Q: The target is a stress-response A/B barrel domain-containing protein from Tremellomycetes.

Target sequence: MNPVTHIVSFKFNAKASADDQAGLYRALLNLKDACKKDGKPYILSAKGGRQISKEPFHHDMQIGFILEFASSEDLDYYCDHDEAHQAFIKEWAVPERGICDGVVVLDFEEGWKGA

Starting nanobody: QVQLVESGGGSVQAGGSLRLSCAASGNTSSIKTWGWFRQAPGKEREGVAALVPVYDITYYADSVKGRFTVSLDNAKNTVYLQMNSLKPEDTALYYCAASPYQLWLGMLREELYNYWGQGTQVTVSA

The predicted pose of the binder on its target:
Amino acid sequence: MNPVTHIVSFKFNAKASADDQAGLYRALLNLKDACKKDGKPYILSAKGGRQISKEPFHHDMQIGFILEFASSEDLDYYCDHDEAHQAFIKEWAVPERGICDGVVVLDFEEGWKGA
Amino acid sequence: QVQLVESGGGSVQAGGSLRLSCAASGNTSSIKTWGWFRQAPGKEREGVAALVPVYDITYYADSVKGRFTVSLDNAKNTVYLQMNSLKPEDTALYYCAASPYQLWLGMLREELYNYWGQGTQVTVSA
């Protein structure tokens, strides 16, 4: 099983307060501790920060995160079954919360050889 | 492959109600998001309502909030759109759509939906 890197970034709603933005940041990083599979943490690492690139190719994303998983099965569990992840989405990311206007997700495995 | 078949369209006077149904067949376990879209004559197709079962999330276009309700009968693989307090501007061809992705953002963006029904006509007379 190959490790998987999960990259996620958000664009904030123009009306999202600084407190909402900071809350999302802390809540997402806390998923490393809160997400459990069979009672045990399974996210290998989590980091994030504000978008600070001077290059124009950020597509209006304002904050980014990198999470590492041991396998695609662990990433699938995170996306499909993890209750802490689901609670994060409902509290911070859904349109009804008025915090996020956009998201970009990239998932990849190292060692791809072009075939 | 997923096939979607809408039913329940028809004509009603303003203020009336209709209930649309959309039955899914084929690889229905792959459906993660259900959506309703509509296209009025001379206009672009627009999102109306969506449902993401795993998150228990529904989302509605501003123009239908409080009047329309989307629901799912998981056992029958059938999504419904209850349309109350209908207005002439609700007249459109209504489409059922499905996505293999959990669309907790962008739920009304038609480009994120992979499967589409042929549509059912709703006509609301003044």
């Amino acid at each position: 099983m190959n490790p998987v890197t999960h990259i996620v970034s958000f664009k904030f709603n123009a009306k999202a307060s600084a407190d909402d933005q900071a809350g999302l940041y802390r809540a997402l990083l806390n998923l490393k501790d809160a997400c459990k599979k069979d009672g045990k943490p399974y996210i290998l690492s989590a980091k994030g920060g504000r978008q600070i690139s001077k290059e124009p190719f950020h597509h209006d994303m304002q904050i980014g995160f990198i999470l590492e998983f041991a396998s695609s099965e662990d990433l699938d569990y995170y996306c499909d079954h993890d209750e802490a992840h689901q609670a994060f989405i409902k509290e911070w990311a859904v349109p009804e919360r008025g915090i996020c206007d956009g998201v970009v997700v990239l998932d990849f495995e190292e060692g791809w050889k072009g075939a | 492959q997923v096939q979607l078949v809408e039913s329940g369209g028809g004509s009603v006077q303003a203020g009336g109600s209709l209930r649309l149904s959309c039955a899914a067949s084929g690889n229905t376990s792959s459906i993660k998001t259900w959506g309703w879209f509509r296209q009025a004559p001379g206009k672009e197709r627009e999102g109306v309502a969506a449902l993401v079962p795993v998150y228990d999330i529904t989302y509605y276009a501003d123009s239908v909030k409080g009047r329309f309700t989307v629901s799912l009968d998981n056992a029958k693989n059938t999504v419904y759109l209850q349309m109350n307090s209908l207005k002439p501007e609700d007249t459109a061809l209504y489409y059922c759509a499905a996505s293999p992705y959990q669309l907790w953002l962008g739920m009304l963006r038609e480009e994120l939906y992979n499967y589409w029904g042929q549509g059912t006509q709703v006509t609301v007379s003044a």

A: All structures and binding outcomes here are computed predictions, not laboratory measurements.

Q: Numbering each chain sequentially, what does T58H/Y59K/Q102T do across the binder's CDR2 and CDR3 loops?

A: It ranks worse than the start. Originally, binder Tyr59 rests against target Pro95 and Glu96, Thr58 grazes Glu96, and Gln102 hydrogen-bonds to the target's Cys79 backbone. The candidate has no reliable placement, so the cause is unclear, though losing an aromatic ring against proline may contribute.

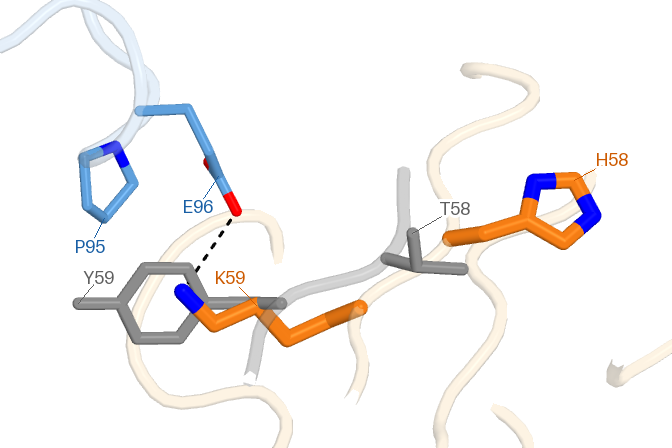
Y59K and T58H near target Pro95 and Glu96, with old side chains gray, new ones orange and target residues blue. Here and below, any dashes link polar atoms that lie close in one sampled model; the discussion ignores those that don't recur across predictions.

Q: What about I57L/L105V, with one change in each loop?

A: Computed binding stays about level. In the binder, Leu57 keeps isoleucine's contact with target Val94 but loses Lys90. The shorter Val105 still reaches target Val103 but gives up Pro95 and Gly102, and binder Tyr55 loses its hydrogen bond to the target's Cys79 backbone. These contacts seem to allow some slack. The start remains the working design.

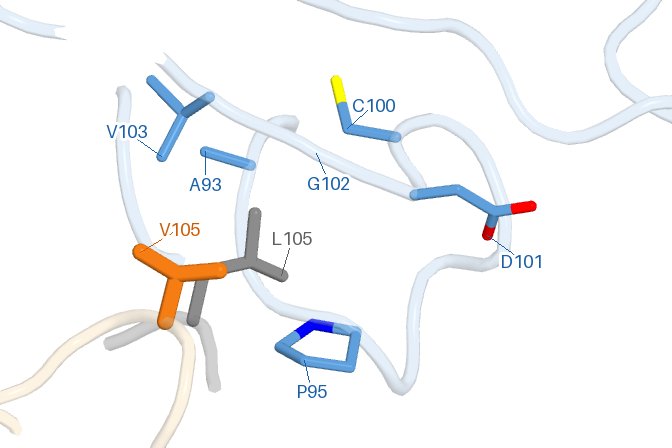
L105V beside target Pro95, Gly102 and Val103.

Q: And V54G/Y55M/Y59E, all in CDR2?

A: It ranks about the same. Binder Met55 lies against target Gln86 and Ile89, as tyrosine does, and adds packing and a backbone hydrogen bond with Lys90. Binder Lys32 gains a salt bridge to target Asp80, while position 54 stays marginal. However, binder Glu59 only brushes target Pro95, and binder Met107 leaves it, so gains and losses may cancel.

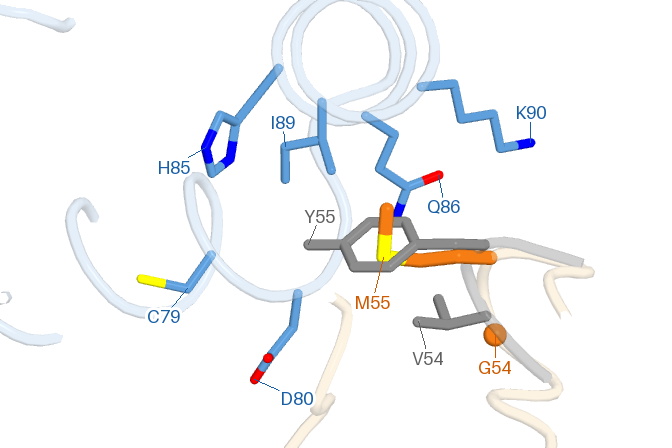
Y55M and V54G near target Gln86, Ile89 and Lys90.

Q: How does V54P/Y55W/L105V fare?

A: It comes out behind in the prediction, with no dependable bound arrangement. The changes affect binder Tyr55, on the target helix carrying Gln86 and Ile89, and binder Leu105, on the strand carrying Gly102 and Val103. Binder Val54 hardly meets the target, but a proline there could restrict the shape of CDR2.

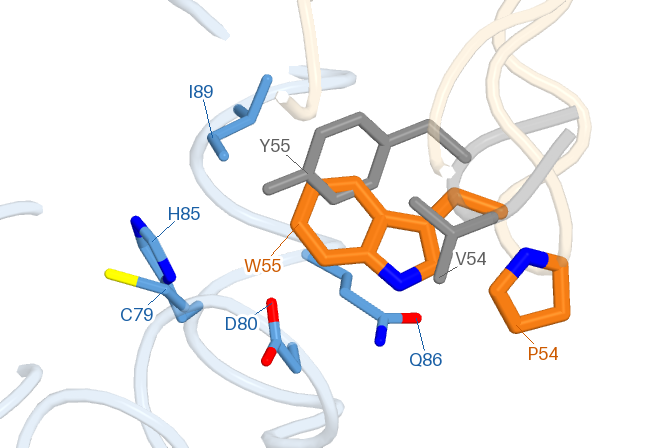
Y55W and V54P near target Asp80, Gln86 and Ile89.

Q: What happens with Y59L/W104R?

A: Computed binding goes down sharply, and no convincing complex emerges. In the working design, Trp104 of CDR3 nestles among target Phe10, Ile89, Ala93 and Val103. Charged arginine probably suits that nonpolar patch poorly, although the binder also loses its Tyr59 ring against target Pro95.

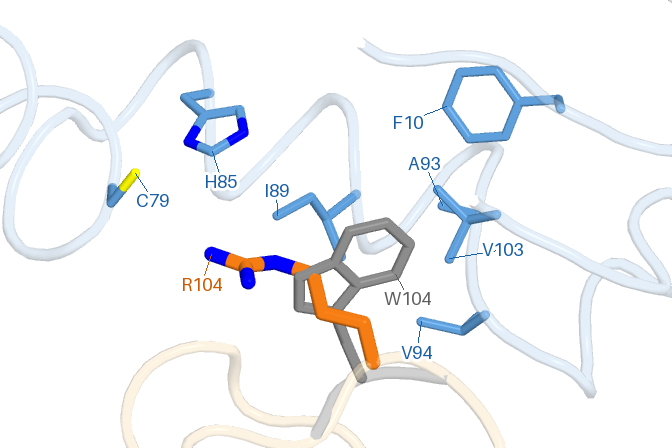
W104R among target Phe10, Ile89, Ala93 and Val103.

Q: Where does V54L/Y55W/L105I land?

A: Roughly even with the working design. Binder Leu54 stays peripheral, Ile105 keeps leucine's partners, and Trp55 covers target Gln86 and Ile89, trading the Cys79 hydrogen bond for a backbone one with Lys90. The binder's Lys32 bridge appears again as its Met107 contact disappears. Tryptophan can evidently fit at 55, which suggests that the V54P/Y55W/L105V setback comes from the proline or the combination.

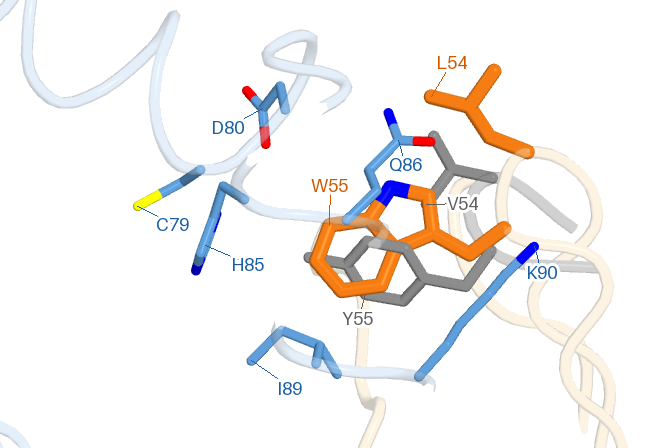
Y55W and V54L near target Gln86, Ile89 and Lys90.

Q: What does Y55P/Y59A do in CDR2?

A: It is predicted to diminish binding. Binder Pro55 meets target Gln86 and Lys90 but misses Ile89, Ala59 merely skims Glu96, and Met107 comes off Pro95. A backbone hydrogen bond to target Lys90 and the binder's Lys32 bridge apparently cannot make up for removing both aromatic rings.

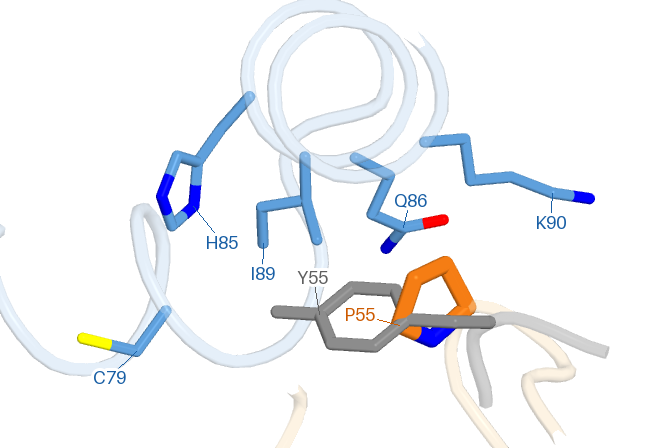
Y55P beside target Gln86, Ile89 and Lys90.

Q: And Y55G/W104Y?

A: This candidate ranks worse and cannot be placed with confidence. Binder Tyr55 and Trp104 both normally touch target Ile89. Glycine has no side chain, and tyrosine is smaller and more polar than tryptophan, so either change could weaken the modelled packing there.

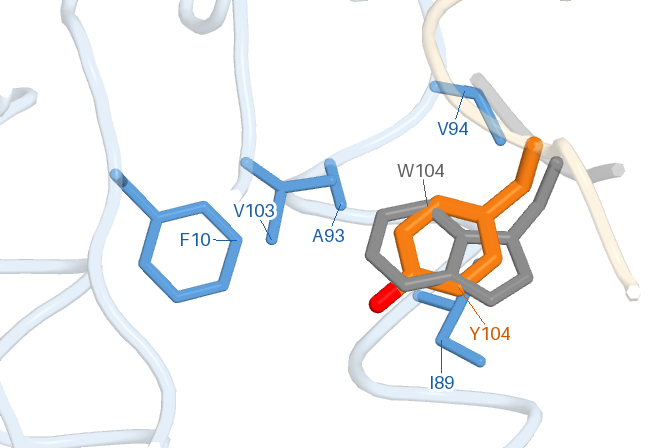
W104Y among target Phe10, Ile89, Ala93 and Val103.

Q: How about V54T/Q102N?

A: The prediction is essentially unchanged. Binder Thr54 sits more closely on target Gln86 than valine does, and Asn102 hydrogen-bonds to target Asp80 in place of glutamine's bond to Cys79. Binder Lys32 also pairs with Asp80. Such polar contacts may gain little because they replace bonds to water.

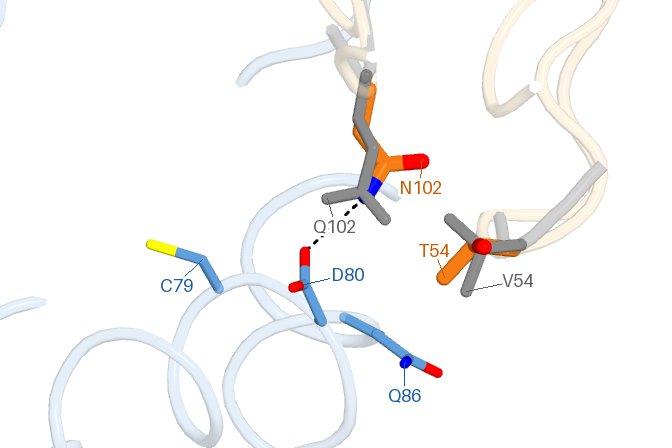
Q102N and V54T near target Cys79, Asp80 and Gln86.

Q: What comes of Y55L/W104M/L105N?

A: Computed binding goes down, so the start is still the working design. With no trustworthy pose, any explanation is inference: methionine lacks the broad ring of binder Trp104, asparagine puts a polar amide where binder Leu105 meets target Pro95 and Val103, and the binder's Tyr55 ring is gone too.

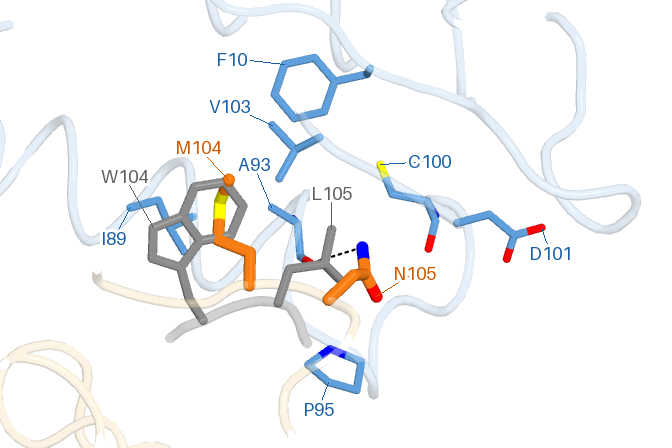
W104M and L105N near target Phe10, Ile89, Pro95 and Val103.

Q: And T58K/L105I/M107V, spanning both loops?

A: It comes out ahead in the prediction and becomes the working design. Binder Lys58 only grazes target Glu96, like threonine before it. Binder Ile105 keeps target Gly102 and exchanges Pro95 and Val103 for Cys100, while Val107 lacks methionine's Pro95 contact and finds no stable partner. Elsewhere, binder Val54 settles against target Gln86, binder Asp56 forms a salt bridge with target Lys90, and binder Tyr55 loses its Cys79 hydrogen bond. The benefit may thus be indirect, through a reseating of CDR2.

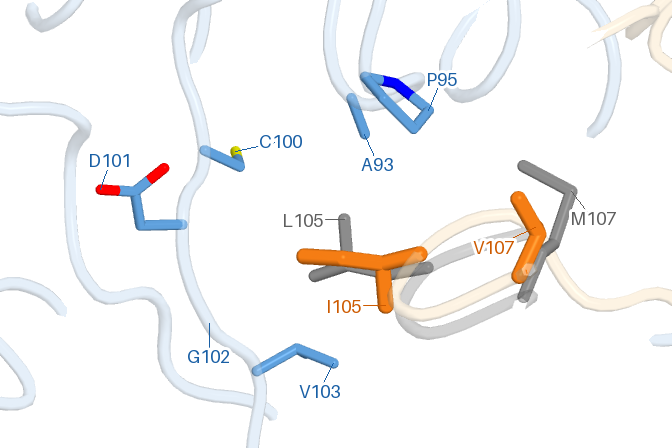
L105I and M107V near target Pro95, Cys100 and Gly102.

Q: What if I105L/V107M restores those CDR3 residues while keeping Lys58?

A: That ranks worse than the new working design and is dropped. Binder Leu105 and Met107 recover their original contacts, but the binder's Val54 packing and Asp56 salt bridge vanish. T58K alone therefore does not account for the gain; position 105, position 107 or both contribute.

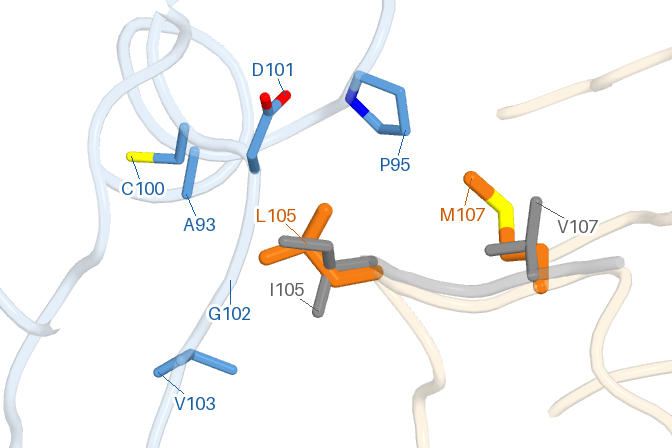
I105L and V107M near target Pro95, Gly102 and Val103.

Q: How does Y55N/Y59F fare in CDR2?

A: It falls far behind in the prediction, without a credible docked position. Small, polar asparagine probably cannot replace binder Tyr55 against target Gln86 and Ile89. Phenylalanine retains the ring that binder Tyr59 sets on target Pro95 and looks milder, but the two effects are not separated.

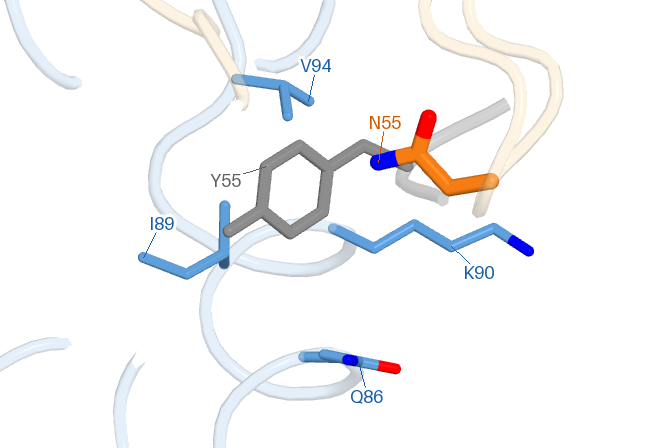
Y55N, laid onto the earlier design's pose, near target Gln86, Ile89 and Lys90.

Q: And Y55L/D56Y/Y59F, in the same loop?

A: It ranks far worse, and its placement is likewise uncertain. Replacing binder Asp56 removes the charge that pairs with target Lys90, a plausible cost. Yet this candidate also loses Tyr55 and carries Phe59, like the previous one, so the salt bridge cannot be singled out.

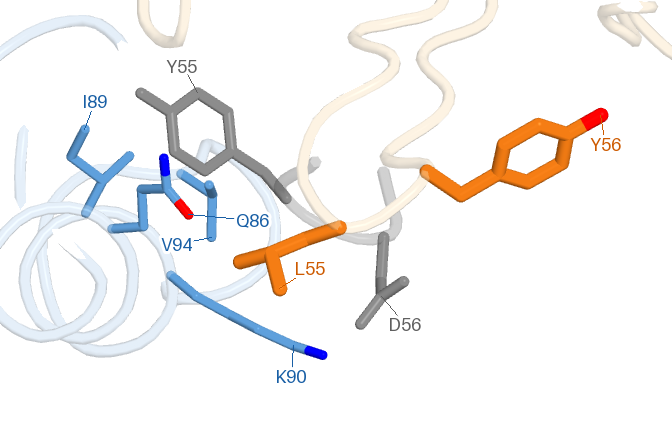
Y55L and D56Y near target Gln86, Ile89 and Lys90.

Q: What does I105L/G106Y do in CDR3?

A: It is predicted to boost binding greatly and becomes the working design. Binder Gly106 has no lasting target contact, whereas Tyr106 lies against target Gly102 and Val103 and hydrogen-bonds to the Val103 backbone. Binder Leu105 keeps Gly102 and shifts from Cys100 to Val103. A glycine in the target strand plausibly leaves room for a flat ring. Tyrosine is the likelier source of the gain, though it is never tested alone.

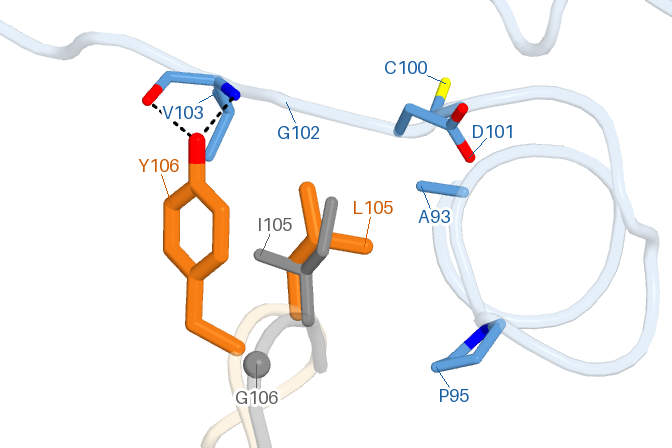
I105L and G106Y beside target Cys100, Gly102 and Val103.

Q: Which design ranks best overall?

A: That last candidate, which differs from the start by T58K/G106Y/M107V. It ranks far better than the start, with a moderately confident predicted interface.

Its sequence is: QVQLVESGGGSVQAGGSLRLSCAASGNTSSIKTWGWFRQAPGKEREGVAALVPVYDIKYYADSVKGRFTVSLDNAKNTVYLQMNSLKPEDTALYYCAASPYQLWLYVLREELYNYWGQGTQVTVSA

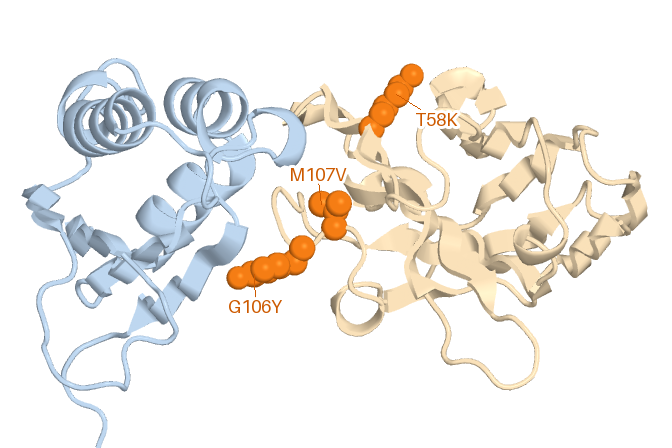
The whole final complex, with the target pale blue, the binder pale orange and the side chains of T58K/G106Y/M107V as orange spheres.

Q: What does this target want from a binder?

A: In CDR3, the predictions favor Trp104 in the nonpolar patch of target Phe10, Ile89, Ala93 and Val103, followed by an aliphatic residue such as Leu105 and by Tyr106 along the target's Gly102 and Val103. Binder position 107 need not touch the target.

In CDR2, they favor a large side chain at 55 against target Gln86 and Ile89: tyrosine, with methionine or tryptophan tolerated in some combinations. The best design also sets acidic Asp56 against target Lys90, aliphatic Ile57 against Val94 and aromatic Tyr59 against Pro95.

They disfavor replacing binder Trp104, or putting glycine, proline, asparagine or leucine at 55, although all that evidence comes from combined changes. A salt bridge to target Asp80 never accompanies a predicted gain, so covering the target's helix and strand with well-fitted nonpolar and aromatic side chains looks more useful.